# Substitutions in a nanobody designed against a bacterial NUDIX hydrolase

Target, a bacterial NUDIX hydrolase (possibly one domain of it): MIFSGPKVGVGVVVERQGRVLVGQRRGSHGQGHWALPGGHLEAGECPLACAQRELAEETGLQLDEPRLVAVSNDLYPEGLHYLTLFVTGTLGEGEPRCLEPQKCAGWHWFEWDQIPEPRFLSLDNLLHRPLLKPR

Starting binder, a 120-residue nanobody: QVQLQESGGGLVQAGGSLRLSCAASGSSDGSVRTDWDRQAPGKQRELVATITLNGRTKYADSVKGRFTISRDNAKNTVYLQMNSLKPEDTAVYYCNAEFDENYGDYTEYWGQGTQVTVSS

The two are predicted to dock like this:
Amino acid sequence: MIFSGPKVGVGVVVERQGRVLVGQRRGSHGQGHWALPGGHLEAGECPLACAQRELAEETGLQLDEPRLVAVSNDLYPEGLHYLTLFVTGTLGEGEPRCLEPQKCAGWHWFEWDQIPEPRFLSLDNLLHRPLLKPR
Amino acid sequence: QVQLQESGGGLVQAGGSLRLSCAASGSSDGSVRTDWDRQAPGKQRELVATITLNGRTKYADSVKGRFTISRDNAKNTVYLQMNSLKPEDTAVYYCNAEFDENYGDYTEYWGQGTQVTVSS
């Protein structure tokens, strides 16, 4: 197996009234797959700050009191390896906007057990195979 | 930013061999997929060969058994070994590759092309 070291990603778990925010990916591998807001951890960036940045960039929502709640080990069939850190917090006011329409087809709220398929690998791993379980 | 540079093209007699190289710069990891495509004058661009990060390969029927795609991850380079060349292999050969640049958001890049001319 050929891997060029693991990369680190961040998935943002935001909830309102027992529902989680997910959107369909657009214009990349995994197009049409449902995923959390999130992205690549930048060099020197704290994962908690990364979650806040990604959520704001993608949706305009503010995440307060961010905390790490889960980890997944994502081994993609093409040989990509991500460690994904899942961050939650207190959600600010407002509704999510689709601020990066070239990357996401829109944001929707679903019950945890009703998230549509197909799911992006990190979300599927969070649901079924987390290394650190959500509380 | 990834840049792809093809090399190794040229003029060769029918039955001869060439090795094309596609060198990538600007990425710390290899492509998730690299293709060699070709386009002859007045023809549609066609897929010649594919290699994935895992080393899985696929070939057009017209080149099976004659061409071999391979990769050297230490050099971030993908090769196309072309043996038993025929005049119908004459074309501009392009490398095309996808790289994971943001958490599974793949970005596609193309090289500028390298001419292969096979004389009878």

In the starting model, the binder's CDR3 loop lay against target strands bearing Lys7, Arg25, Gly39, His40, Leu80 and Tyr82. CDR2 met the target loop around Glu78, and CDR1 reached target Lys7 and Leu80. Numbering is sequential along each chain and follows no antibody scheme.

Every structure and binding outcome here was computed, with no experimental measurement. Each design made substitutions in the best binder so far, called the incumbent.

## 1. Aspartate 100 to glutamine

Asp100 in CDR3 formed a salt bridge and a backbone hydrogen bond with target Lys7, rested against Leu80 and Tyr82, and hydrogen-bonded to Tyr82. With glutamine, the design was predicted to bind far worse. It could not be placed reliably on the target. Glutamine is longer and uncharged, so losing the pairing with Lys7 was a plausible cause.

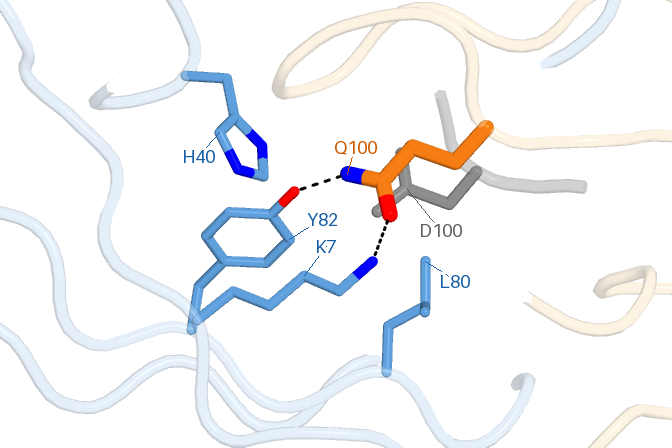
Aspartate 100 (gray) to glutamine (orange), with target Lys7, His40, Leu80 and Tyr82 in blue. Only one of the repeated predictions is pictured each time, with dashes for its possible hydrogen bonds; the description keeps to bonds found in a majority of the models.

## 2. Leucine 53 to asparagine and asparagine 54 to methionine

In CDR2, Leu53 lay against target Glu78, Gly79 and Leu80, while Asn54 touched Glu78 and hydrogen-bonded to the Pro77 backbone. Predicted binding was far worse, and no dependable complex emerged. Reversing the nonpolar and polar character of these neighbors may have spoiled their fit, though neither substitution was tested alone.

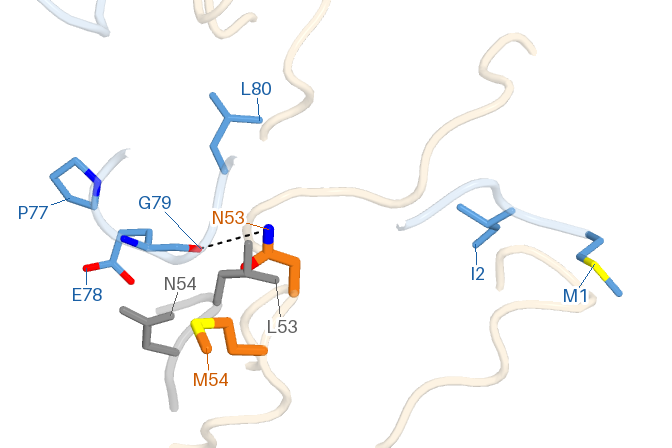
Leucine 53 to asparagine and asparagine 54 to methionine, beside target Pro77 through Leu80.

## 3. Asparagine 54 to glutamine and aspartate 100 to tyrosine

Binder Asn54 contacted target Pro77 and Glu78, and binder Asp100 paired with target Lys7. This design was predicted to bind far worse than the incumbent, with its position left uncertain. Removing the charge at position 100 could again have been responsible, but the longer amide at 54 may have contributed.

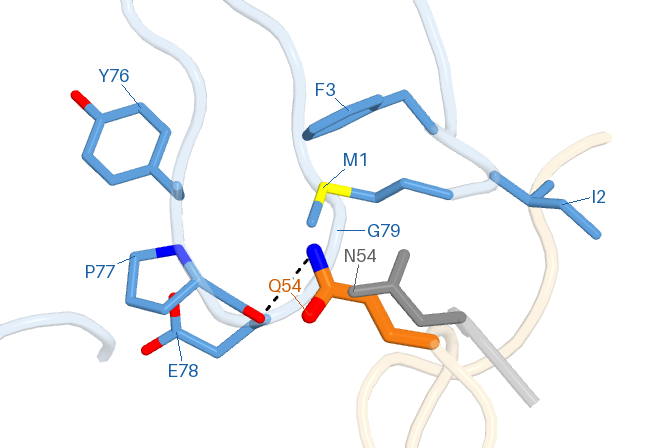
Asparagine 54 to glutamine, near target Tyr76, Pro77, Glu78 and Gly79.

## 4. Leucine 53 to glutamine and aspartate 100 to isoleucine

Both original residues touched target Leu80, and Asp100 also made polar bonds to Lys7 and Tyr82. The prediction was for far worse binding, so the starting design remained the incumbent. No new contacts could be trusted. An isoleucine side chain forms neither salt bridges nor hydrogen bonds, a likely cost that could not be separated from that of Gln53.

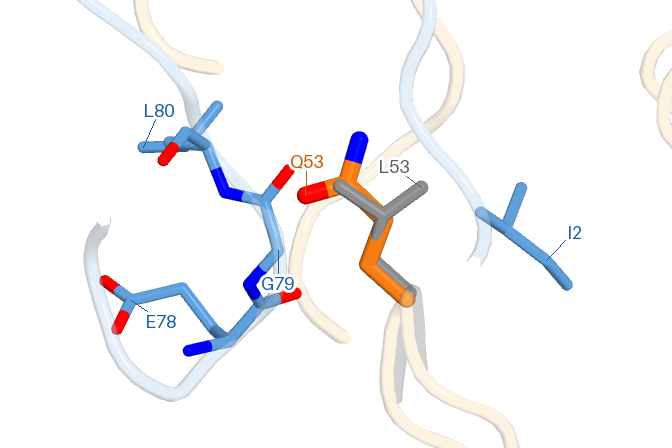
Leucine 53 to glutamine, laid onto the earlier design's pose, with target Glu78, Gly79 and Leu80.

## 5. Glycine 104 to threonine

Gly104 in CDR3 only grazed target Arg25, Ser28, His29 and Tyr82. The threonine design was predicted to bind better and became the incumbent.

Thr104 hydrogen-bonded to target Arg25 through both backbone and side chain, and nestled against His29, Tyr76, Tyr82 and Phe120. Its hydroxyl and methyl groups may have suited this partly polar, partly aromatic space. The gain could also have come from shifts elsewhere: binder Ser28 and Leu53 formed backbone hydrogen bonds with target Phe3 and Glu78, respectively, and binder Thr52 reached Glu78, although Leu53 left target Leu80.

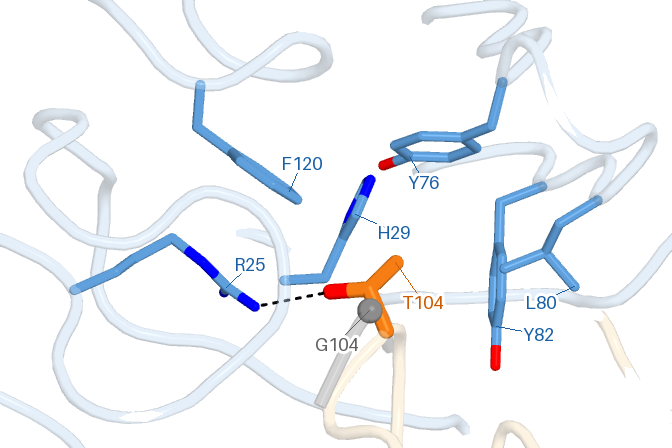
Glycine 104 to threonine, among target Arg25, His29, Tyr76, Tyr82 and Phe120.

## 6. Arginine 56 to lysine and tyrosine 103 to leucine

Arg56 in CDR2 hydrogen-bonded to the backbone of target Pro77. Tyr103 in CDR3 lay against target Gly9, Gly39, His40 and Tyr82, with hydrogen bonds to Thr84 and Ser122 and, through its backbone, to Tyr82. The resulting design was predicted to bind far worse and had no credible placement. Glycines leave room for a flat ring to approach a strand closely, and leucine lacks both the ring and the hydroxyl. That loss was a likely cause, although a contribution from Lys56 could not be excluded.

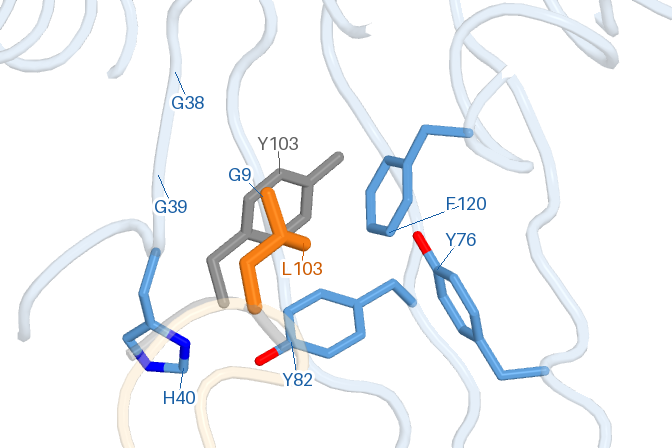
Tyrosine 103 to leucine, with target Gly9, Gly39, His40, Tyr82 and Phe120.

## 7. Leucine 53 to glycine

Binder Leu53 rested on target Gly79 and shared a backbone hydrogen bond with Glu78. Without its side chain, the nanobody was predicted to bind worse. The backbone bond survived, but the Gly79 contact disappeared. Binder Ser28 and Arg56 also lost their hydrogen bonds, while Asp29 gained one to target Ser4. Leucine probably supplied useful packing and kept the loop less flexible.

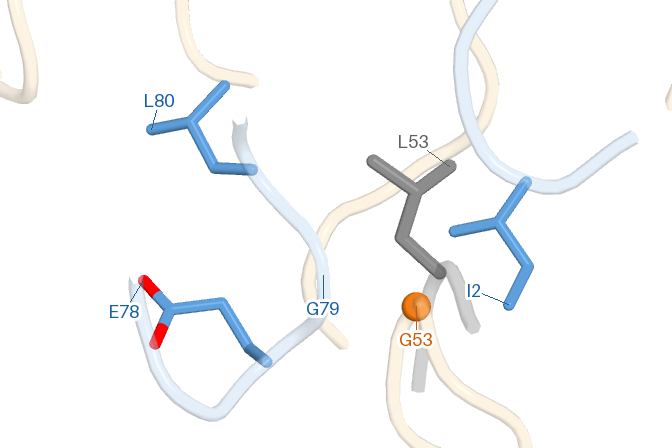
Leucine 53 to glycine, beside target Glu78, Gly79 and Leu80.

## 8. Threonine 52 to isoleucine and aspartate 105 to serine

Thr52 in CDR2 touched target Glu78, and Asp105 in CDR3 formed a salt bridge with target Lys103. Worse binding was predicted. Ile52 made no lasting contact, Ser105 merely brushed Lys103, and binder Leu53 lost its backbone bond to Glu78. The missing charge, the disturbed CDR2 or both could have accounted for the decline.

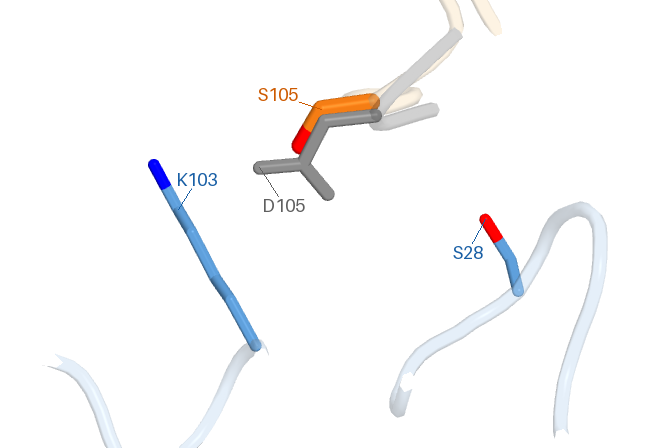
Aspartate 105 to serine, with target Ser28 and Lys103.

## 9. Valine 32 to tyrosine and tyrosine 106 to tryptophan

Val32 in CDR1 and Tyr106 in CDR3 both leaned on target Leu80, and Tyr106 also met target His29. The design was predicted to bind far worse, and its orientation was unresolved. Enlarging two side chains around the same leucine may have crowded the interface.

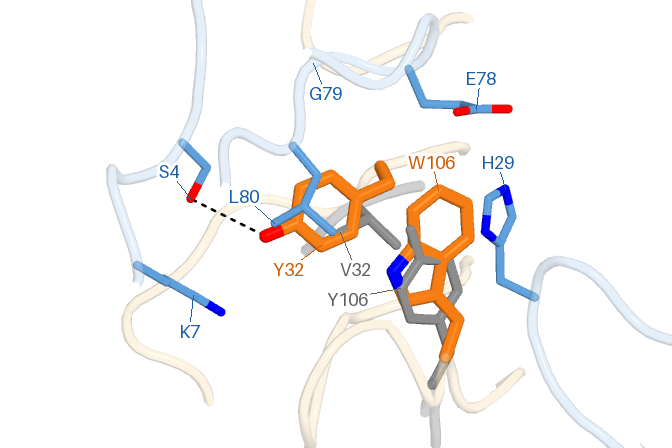
Valine 32 to tyrosine and tyrosine 106 to tryptophan, around target His29, Glu78 and Leu80.

## 10. Glycine 30 to leucine and glutamate 98 to threonine

Gly30 in CDR1 made only glancing contact with target Ile2 and Phe3, and Glu98 in CDR3 had no consistent target partner. This design was predicted to bind better, and both substitutions joined Thr104 in the incumbent.

Leu30 settled against target Ile2 and Ser4, whereas Thr98 stayed out of contact. Target Glu78 gained a salt bridge with binder Arg33 and a contact with Val32, while binder Arg56 lost its hydrogen bond and Asn73 left target Ile2. Leucine may have added hydrophobic packing, and removing Glu98 may have freed Arg33 to pair with the target, but neither effect was isolated.

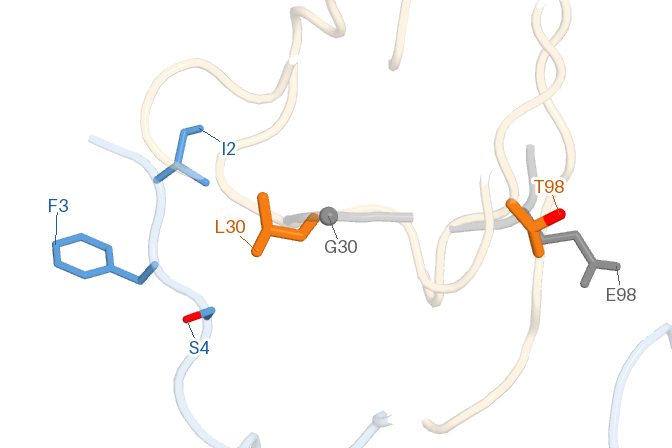
Glycine 30 to leucine and glutamate 98 to threonine, with target Ile2, Phe3 and Ser4.

## 11. Arginine 56 to glutamate and threonine 104 to glycine

Binder Arg56 by now scarcely reached target Pro77. Thr104 hydrogen-bonded to target Arg25 and touched His29, Tyr76 and Phe120. Predicted binding was better, and both substitutions were carried forward.

Glu56 had no stable target contact, and Gly104 kept only the backbone bond to Arg25, so the contacts did not explain the gain. The threonine side chain was evidently dispensable in this setting, though its removal was not shown to be helpful in itself.

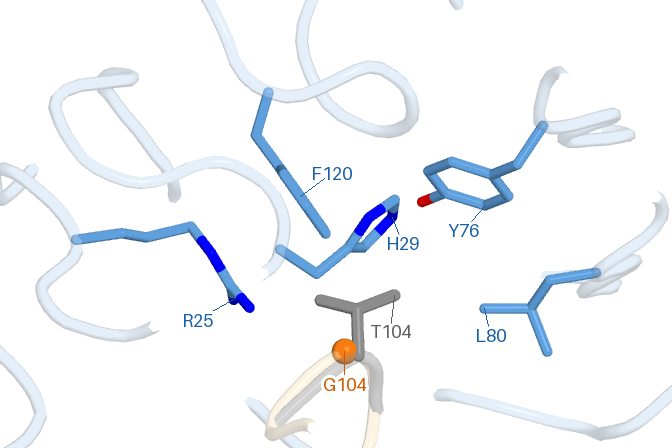
Threonine 104 to glycine, among target Arg25, His29, Tyr76 and Phe120.

## 12. Asparagine 102 to serine

Asn102 in CDR3 hydrogen-bonded to the backbone of target His40. With serine there, the nanobody was predicted to bind worse. Ser102 held no regular contact, and binder Asp105 lost a salt bridge with target Arg25. Serine was probably too short to reach the His40 backbone.

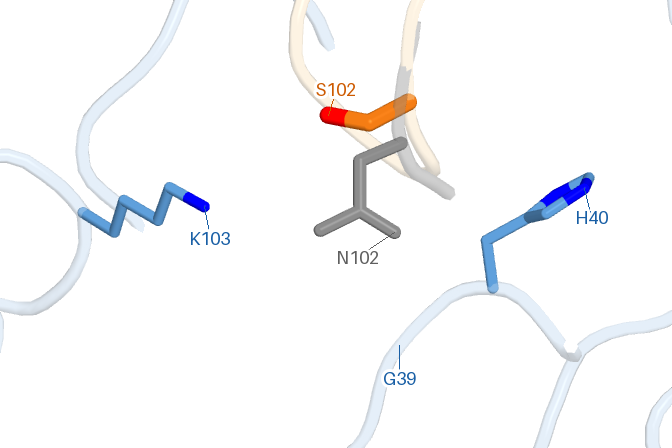
Asparagine 102 to serine, near target Gly39, His40 and Lys103.

## 13. Tyrosine 106 to leucine

Binder Tyr106 lay against target His29 and Leu80. The leucine design was predicted to bind about as well as the incumbent, which was retained. Leu106 kept only the His29 contact, while binder Val32 picked up target Leu80 and Arg33 packed against Glu78. These adjustments may have offset the loss of the ring.

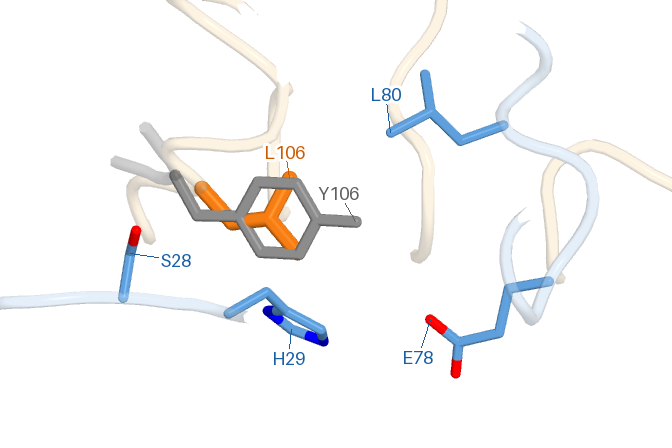
Tyrosine 106 to leucine, with target His29, Glu78 and Leu80.

## 14. Serine 27 to methionine and aspartate 100 to phenylalanine

Ser27 in CDR1 skimmed target Ile2, and Asp100 still engaged target Lys7, Leu80 and Tyr82. Far worse binding was predicted for this pair. Met27 found no steady partner. Phe100 contacted target Tyr76, Leu80 and Tyr82 but made none of the aspartate's polar bonds, and binder Asn102 and Tyr103 lost hydrogen bonds to His40 and Tyr82, respectively. Together with the other substitutions at position 100, this suggested that packing could not replace the carboxylate.

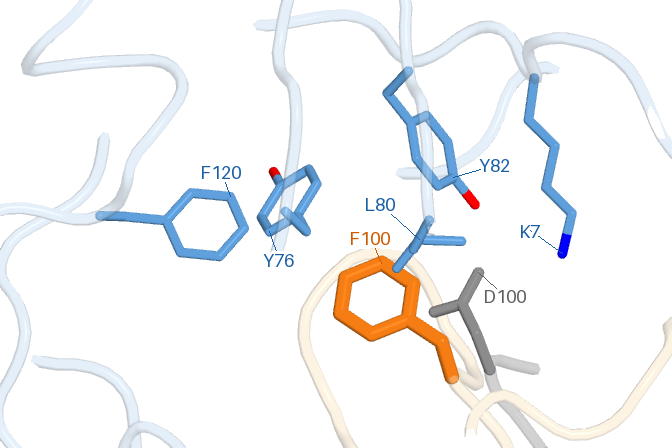
Aspartate 100 to phenylalanine, with target Lys7, Tyr76, Leu80 and Tyr82.

## 15. Asparagine 102 to valine and tyrosine 106 to phenylalanine

Binder Asn102 bonded to the target His40 backbone, and Tyr106 touched target His29 and Leu80. The design was predicted to bind far worse and yielded no trustworthy complex. Valine, whose side chain cannot hydrogen-bond, seemed the likelier cause, since position 102 had been sensitive to serine and position 106 had tolerated leucine. Neither substitution was tested separately.

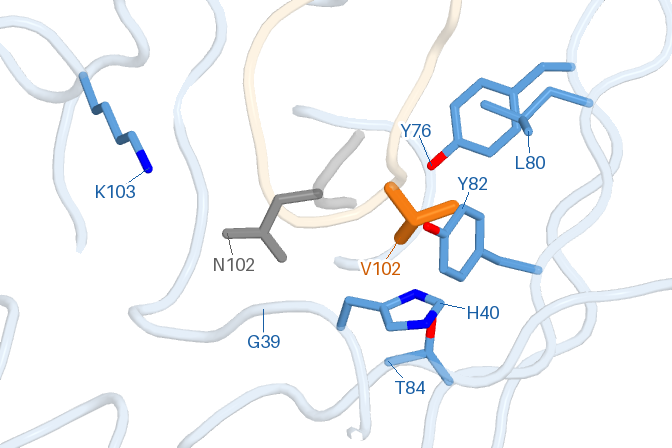
Asparagine 102 to valine, laid onto the earlier design's pose, with target Gly39, His40 and Tyr82.

## The final design and what the predictions favored

Design 11 was the best overall: QVQLQESGGGLVQAGGSLRLSCAASGSSDLSVRTDWDRQAPGKQRELVATITLNGETKYADSVKGRFTISRDNAKNTVYLQMNSLKPEDTAVYYCNATFDENYGDYTEYWGQGTQVTVSS

It differed from the start by Leu30, Glu56 and Thr98, position 104 having returned to glycine. It was predicted to bind far better than the starting nanobody, with moderate confidence in the modelled interface.

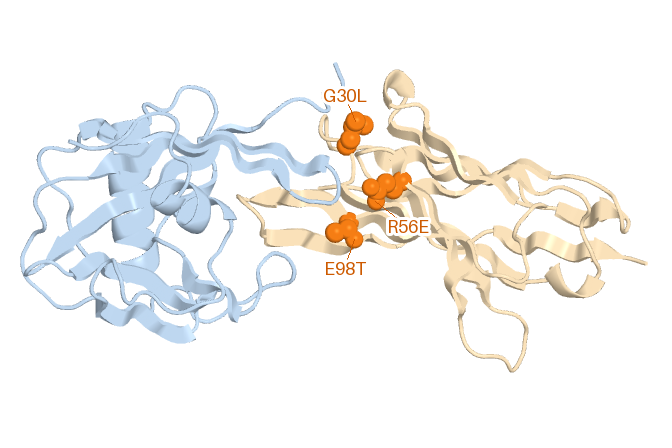
The final complex, with the target pale blue, the binder pale orange and side chains that differ from the start as orange spheres.

The predictions favored a CDR3 that matched the target's polar groups. This meant aspartate at 100 for target Lys7 and Tyr82, and asparagine at 102 for the His40 backbone. Paired substitutions less directly supported tyrosine at 103, with its ring against target Gly9 and Gly39 and its hydroxyl toward Thr84 and Ser122, and an acid at 105 for target Arg25 and Lys103. Position 104 accepted glycine or threonine, and position 106 accepted tyrosine or leucine.

Around this core, the predictions favored leucine at 53 against target Gly79, with the CDR2 backbone bonded to Glu78. They also favored the combination of leucine at 30, against target Ile2, and neutral threonine at 98, which came with a salt bridge from binder Arg33 to target Glu78. They argued against removing the charge at 100, shortening 102 or stripping the side chain from 53 and, less certainly, against losing the ring at 103 or enlarging 32 and 106 together.